# Mutating an antibody Fv against single-stranded DNA-binding protein

A glutamate on one strand of single-stranded DNA-binding protein sits at the centre of this site, touched by all three heavy-chain CDR loops of the starting antibody Fv. All structures and binding outcomes here come from computational prediction, and none is measured.

Target sequence: MVKRYSHTAIVTIQSCQLVKGEWVAGKPTEIEVAGQYYPSNSGQQLKRNVDGREFIVHGEFSTKARPVENARHIRIDSIALDVDIISWEPFQTHSVIYV

Starting design: VH: EVQLVESGGGLVQPGGSLRLSCAASGFTFSHRYMNWVRQAPGKGLEWVGEILSKRHGYTTHYAESVKGRFTISRDDSKNSLYLQMNSLKTEDTAVYYCARKSFVPSGDIYINTTFDPWGQGTTVTVSS VL: DIVMTQTPLSLSVTPGQPASISCKSSQSLVHIFGKNVLNWVLQKPGQSPQRLIYEASNRFSGVPDRFSGSGSGTDFTLKISRVEAEDVGVYYCMQALDNATFGQGTKLEIK

A model of the two together, with the target as the first chain:
Amino acid sequence: MVKRYSHTAIVTIQSCQLVKGEWVAGKPTEIEVAGQYYPSNSGQQLKRNVDGREFIVHGEFSTKARPVENARHIRIDSIALDVDIISWEPFQTHSVIYV
Amino acid sequence: EVQLVESGGGLVQPGGSLRLSCAASGFTFSHRYMNWVRQAPGKGLEWVGEILSKRHGYTTHYAESVKGRFTISRDDSKNSLYLQMNSLKTEDTAVYYCARKSFVPSGDIYINTTFDPWGQGTTVTVSS
Amino acid sequence: DIVMTQTPLSLSVTPGQPASISCKSSQSLVHIFGKNVLNWVLQKPGQSPQRLIYEASNRFSGVPDRFSGSGSGTDFTLKISRVEAEDVGVYYCMQALDNATFGQGTKLEIK
């Protein structure tokens, strides 16, 4: 497999604040991140546990960017991807956004 | 070429209404946050409001000075941004600019924190 | 909203002399990556505003190197090392991480 960072993703960062006993979302900030999307293998069901909840991974976006807190959503127009982020996890030479 | 062109300005009496348009070209309009900024004669720039992209539900935010009187909307099929101004006051007299929220480099990423481009502006005069 | 305060509001400069403009924000402009999200914008006479500086100190492409920005947190400065006739206009600091806010503007004139 030739590793290529040919995709440009728009990732939404959105914090939340507790105001008068209710969670209020902050305004979303968009960032642009270069990387490569790999859909999950159809013969293998990948799972991730995040904060005590189990998610089924449908794909991975590999990038040289460092993980950003409160990353909620990823959009890659060239492949019509527009989904919520499961997690953004650091690795030794790169990071991965799981969706 | 990325362009924004405002139109719809004119003379209107206090208490009247006016609708401004901003025609966008050269970029994927539906993906971008859009803003209105105004400038009263001889005064500085004042942010009027923002409308977010389709992904974020077209959420709007307004400066306190115009809240309840102005409504920002957009039509992504026409690449157009709108400002509906009601209950106009003489202090609303200004040149109105549309501006696109845009990305700048920040370390390993780009972040959506500047305005580029700005339109050329359209003049609204609220006078008896 | 974040209040941006510029000083001076008007500045008259002999050509070739330096100019300095201060901007103070009511809140820190340091975002989660440790960078200051402060922009400088120039509006030349009869024109729309145009971008000048991003992240407090970085010039946009095409901006002459006699323009420099500095500062962090709540205190920022724009300097012009030698003012030229084409530099006349109104300079604004601004932030647009949240609801956008602008300083009052500093009008630069040539003596």

Numbering runs sequentially along each chain, with no antibody scheme applied. Binder residues are marked heavy or light, and all others belong to the target.

The central glutamate is E30. At the start, CDR-H3 pairs with its strand through backbone hydrogen bonds, heavy N112 to E30 and heavy Y110 to E32, while heavy F103 lies against I10, E30, I31 and E32. CDR-L3 meets K27, and CDR-L1 reaches V68.

## Heavy E50R

Heavy E50R, in CDR-H2, is predicted to destabilize the complex severely. The glutamate only grazes target K27, and with arginine there is no reliable placement of the binder to inspect. Repulsion from the lysine is a plausible cause, though no contact confirms it. The starting design stays.

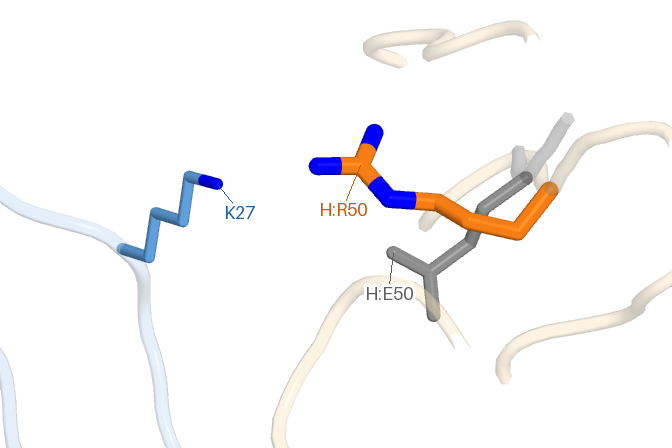
Heavy E50R near target K27, with the old side chain in gray, the new one in orange and the target in blue. Only one of the repeated predictions is pictured each time, with dashes for its possible hydrogen bonds; the text goes by what most predictions agree on, which may be fewer bonds.

## Heavy Y33R

The predicted effect of heavy Y33R, in CDR-H1, is negative. Tyrosine hydrogen-bonds to the backbone of target P28 and rests against E30. Arginine keeps both contacts and adds a salt bridge to E30. Elsewhere, heavy E50 gains contact with K27 and heavy N112 gains a hydrogen bond to E30, while heavy I111 leaves T29.

These mostly added contacts do not explain the setback. Perhaps an aromatic face is worth more here than a charge pair. Tyrosine is retained.

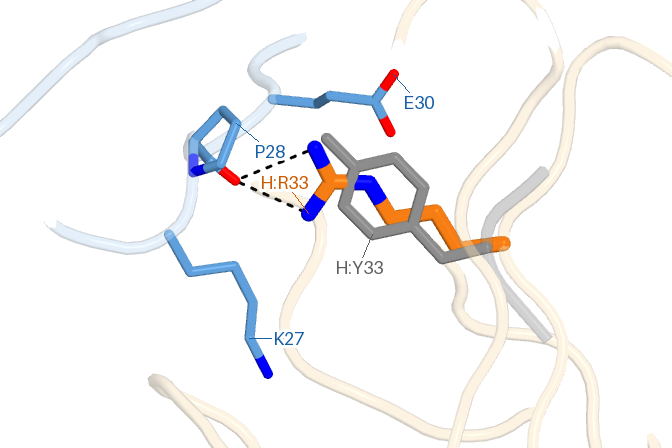
Heavy Y33R with target K27, P28 and E30.

## Heavy L52E

Heavy L52E leaves predicted stability essentially unchanged. At this CDR-H2 position, leucine and glutamate both lean on target P28, so the methylene groups of glutamate may supply enough of the same nonpolar contact. The mutation is not kept.

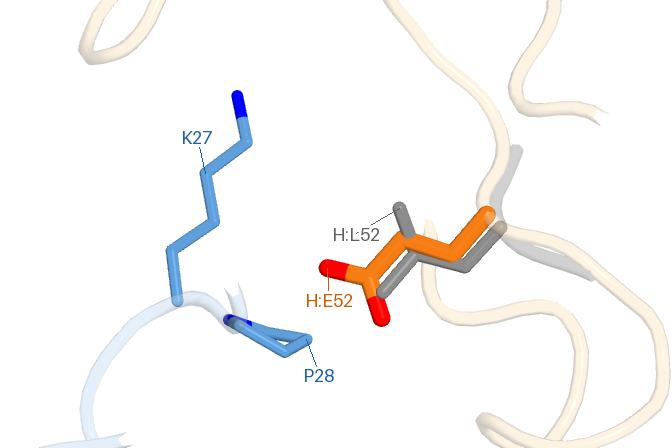
Heavy L52E beside target K27 and P28.

## Heavy Y33W

Heavy Y33W is predicted to stabilize the complex. Tryptophan gives up the tyrosine's hydrogen bond to the P28 backbone and spreads across target P28, T29 and E30. Light H31 also takes over from heavy I111 in touching T29.

Since arginine keeps that hydrogen bond and still does worse, broad aromatic packing seems to matter more. This becomes the best design so far.

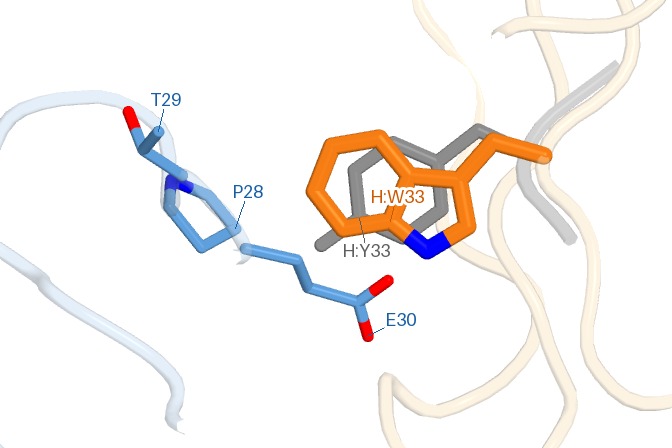
Heavy Y33W with target P28, T29 and E30.

## Heavy N112G

In CDR-H3, heavy N112G has a negative predicted effect. The backbone hydrogen bond to target E30 survives, but the asparagine's packing against E30 disappears, as does the contact between light H31 and T29. Glycine offers less surface and may also loosen the paired strand. Asparagine stays.

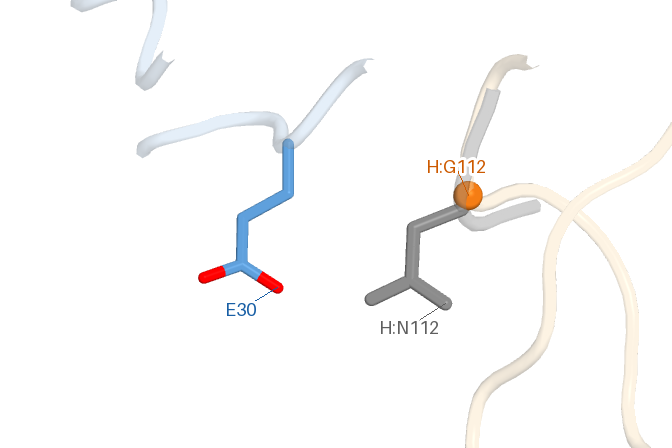
Heavy N112G next to target E30.

## Heavy I109F

The prediction for heavy I109F, also in CDR-H3, is neutral. Isoleucine touches target I31, whereas phenylalanine reaches I31, V33 and V68, and heavy I111 regains T29. The ring suits this hydrophobic patch chemically, and the contacts do not show why covering more of it brings no gain. The mutation is dropped.

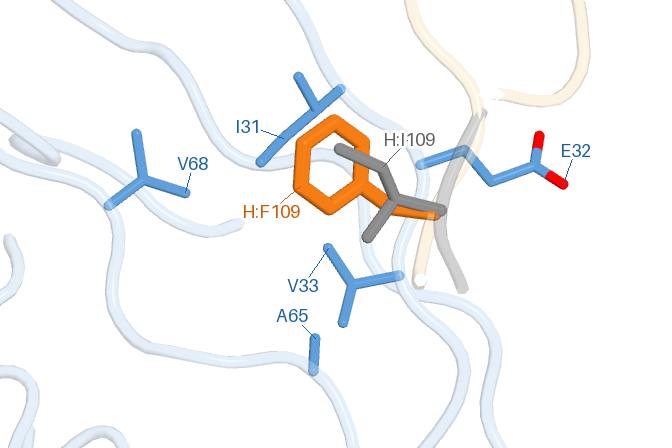
Heavy I109F among target I31, E32, V33, A65 and V68.

## Heavy R55N

With heavy R55N in CDR-H2, the complex is predicted to be about as stable as before. Arginine lies against target H73, hydrogen-bonds to it and forms salt bridges with D82 and D84. Asparagine merely brushes E30 and R75. The arginine's interactions may only just repay the cost of desolvating and ordering a long side chain. The best design so far keeps arginine.

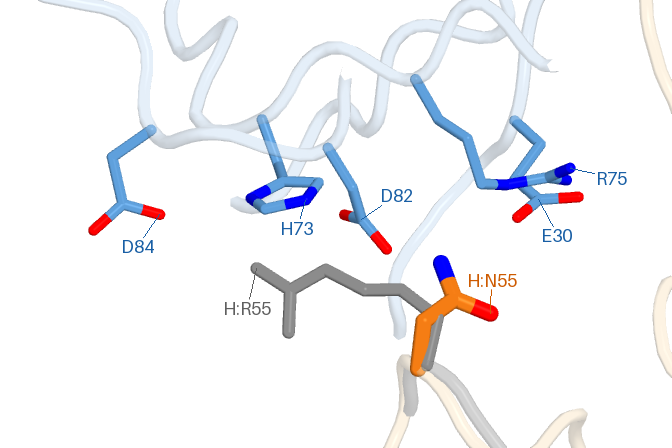
Heavy R55N with target E30, H73, R75, D82 and D84.

## Heavy W33S

Heavy W33S is predicted to destabilize the complex. Where tryptophan covers target P28, T29 and E30, serine makes no lasting contact, and light I32 also loses V68. Together with the arginine and tyrosine results, this suggests that the position needs a large, flat ring. Tryptophan is carried forward.

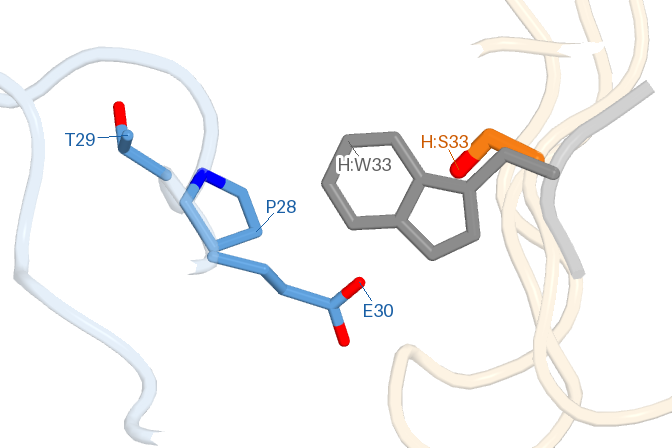
Heavy W33S with target P28, T29 and E30.

## Light D98E

Light D98E, in CDR-L3, makes no appreciable difference to predicted stability. Aspartate forms a salt bridge with target K27, which the longer glutamate hardly touches. Heavy R55 also loses its bridge to D84. Neither ion pair appears essential, and the design is set aside.

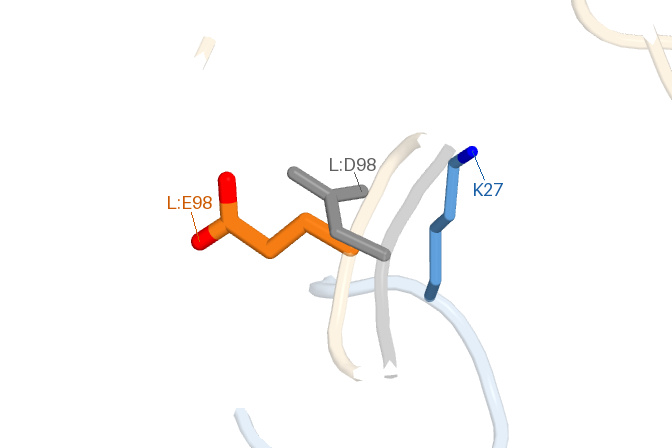
Light D98E near target K27.

## Light F33N

The predicted effect of light F33N, in CDR-L1, is neutral. Phenylalanine sits against target V68, while asparagine finds no consistent partner. Meanwhile heavy D108 gains a salt bridge to R66 and a hydrogen bond to its backbone, and light I32 replaces light H31 on T29. These gains may offset the missing ring. The mutation is not adopted.

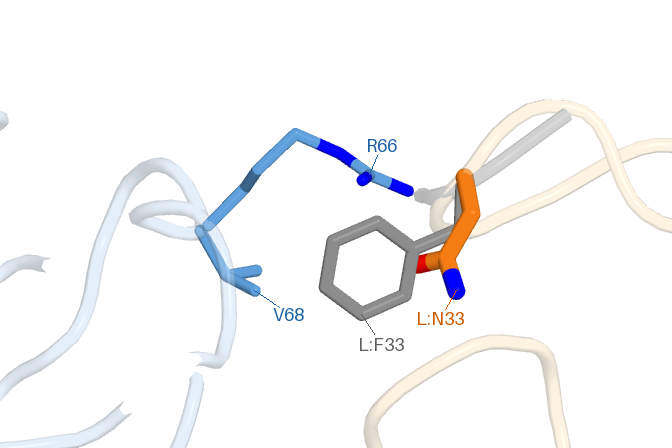
Light F33N with target R66 and V68.

## Heavy Y110K

Heavy Y110K, in CDR-H3, has a positive predicted effect. In the preceding best design, tyrosine holds target E32 only through a backbone hydrogen bond. Lysine preserves that bond, lies along E32 and forms a salt bridge with it.

Strand pairing probably holds the two charges in a useful position, enough to outweigh the lost contacts of light H31 with T29 and light D98 with K27. The mutation joins heavy Y33W in the best design so far.

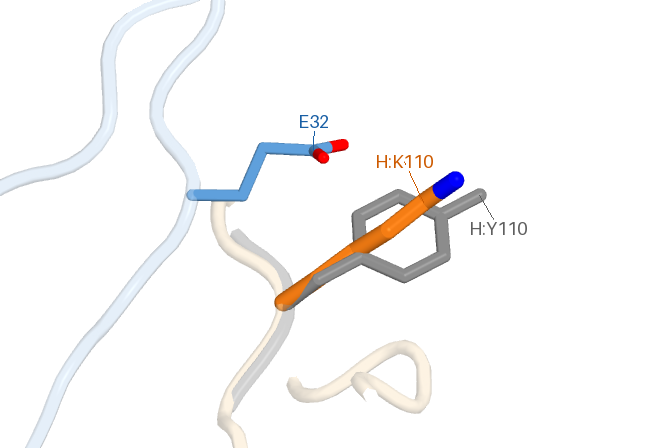
Heavy Y110K beside target E32.

## Heavy H31K

Predicted stability holds level with heavy H31K in CDR-H1. Histidine rests on target R75 and hydrogen-bonds to D77. Lysine forms a salt bridge with D77 but still lies against R75, bringing two positive charges together. Attraction and repulsion may cancel, even though light D98 recovers its bridge to K27. Histidine remains.

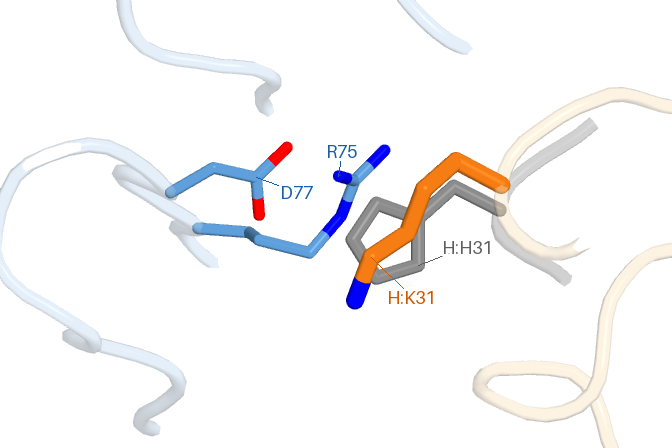
Heavy H31K with target R75 and D77.

## Light F33H

A design carrying light F33H is predicted to stabilize the complex. Phenylalanine touches only target V68. Histidine keeps that contact, packs against R66, and hydrogen-bonds to R66 and to the backbones of R66 and P67. Heavy D108 also gains a salt bridge to R66 and a hydrogen bond to its backbone.

Those heavy D108 contacts also appear with the neutral light F33N, so the benefit more likely comes from histidine itself, a ring that can both pack and hydrogen-bond. This is now the best design so far.

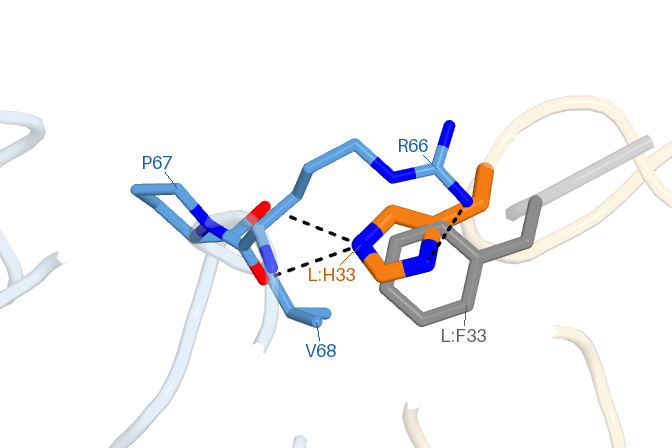
Light F33H with target R66, P67 and V68.

## Heavy N112D

Heavy N112D is predicted neither to stabilize nor to destabilize the complex. Aspartate keeps the asparagine's backbone hydrogen bond and packing with target E30, although it brings a like charge close. Heavy H31 gains a hydrogen bond to R75. Set beside the glycine result, this suggests that side-chain shape matters more here than charge. The mutation is not kept.

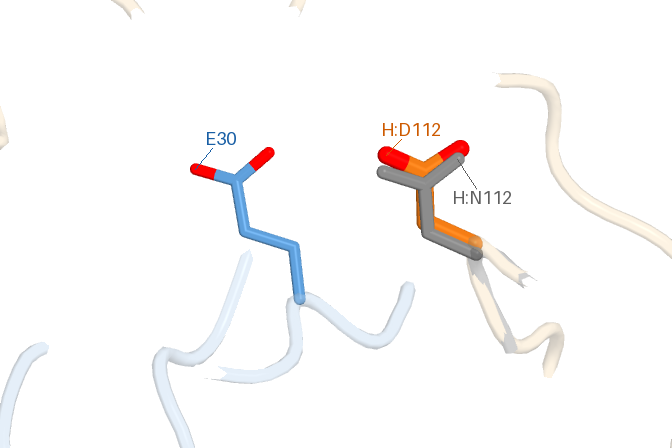
Heavy N112D next to target E30.

## Heavy H31K with light H33 in place

Heavy H31K, now made in the design containing light H33, again has a neutral predicted effect. Here heavy H31 only skims target E30, R75 and D77. Lysine bridges to D77 but sits near the positive R75, which suggests the same trade-off as before. The best design so far is unchanged.

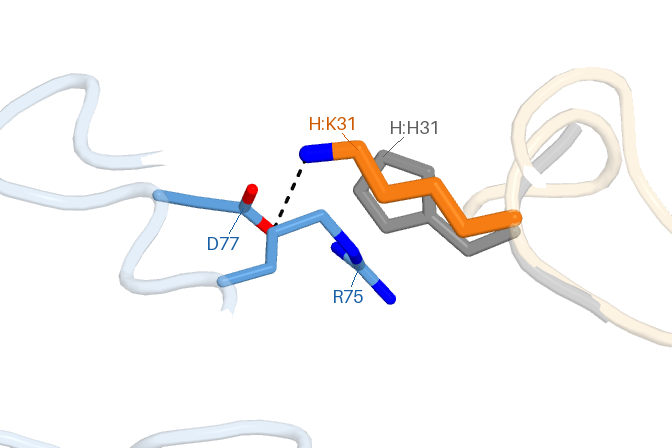
Heavy H31K near target R75 and D77.

## The final design

The best design overall carries heavy Y33W, heavy Y110K and light F33H. Together they are predicted to stabilize the complex greatly relative to the start, and the interface is modelled with confidence.

Final design: VH: EVQLVESGGGLVQPGGSLRLSCAASGFTFSHRWMNWVRQAPGKGLEWVGEILSKRHGYTTHYAESVKGRFTISRDDSKNSLYLQMNSLKTEDTAVYYCARKSFVPSGDIKINTTFDPWGQGTTVTVSS VL: DIVMTQTPLSLSVTPGQPASISCKSSQSLVHIHGKNVLNWVLQKPGQSPQRLIYEASNRFSGVPDRFSGSGSGTDFTLKISRVEAEDVGVYYCMQALDNATFGQGTKLEIK

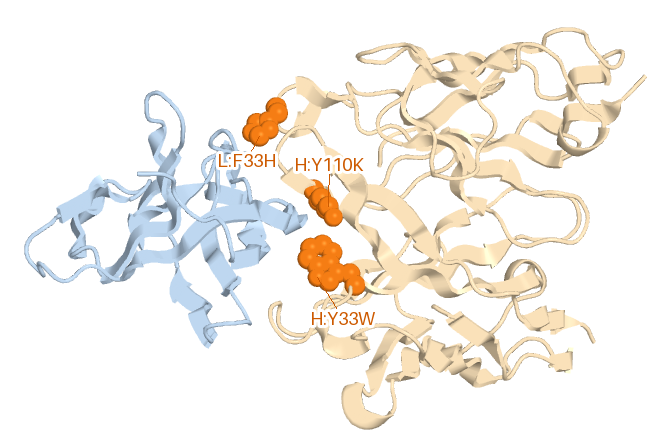
The whole final complex, with the target in pale blue, the binder in pale orange and the side chains that differ from the start as orange spheres.

## What this target wants from a binder

The predictions favor a binder built around the target stretch from K27 to E32. CDR-H3 pairs with the backbone at E30 and E32, while the hydrophobic heavy F103, heavy I109 and heavy I111 gather on target I31.

On that base, they favor a broad aromatic at heavy 33, with tryptophan the best of those tried, and a lysine at heavy 110 to pair with E32. Heavy 112 needs a side chain that packs against E30, and either asparagine or aspartate serves. At light 33, the polar ring of histidine suits the loop from R66 to V68.

The predictions argue most strongly against arginine at heavy 50, where glutamate bridges to K27 in the final design. They also disfavor arginine or serine at heavy 33 and glycine at heavy 112. The mutations tried at heavy 31, 52, 55 and 109 and at light 98 change little, so an added salt bridge or a wider hydrophobic contact does not by itself mean tighter predicted binding.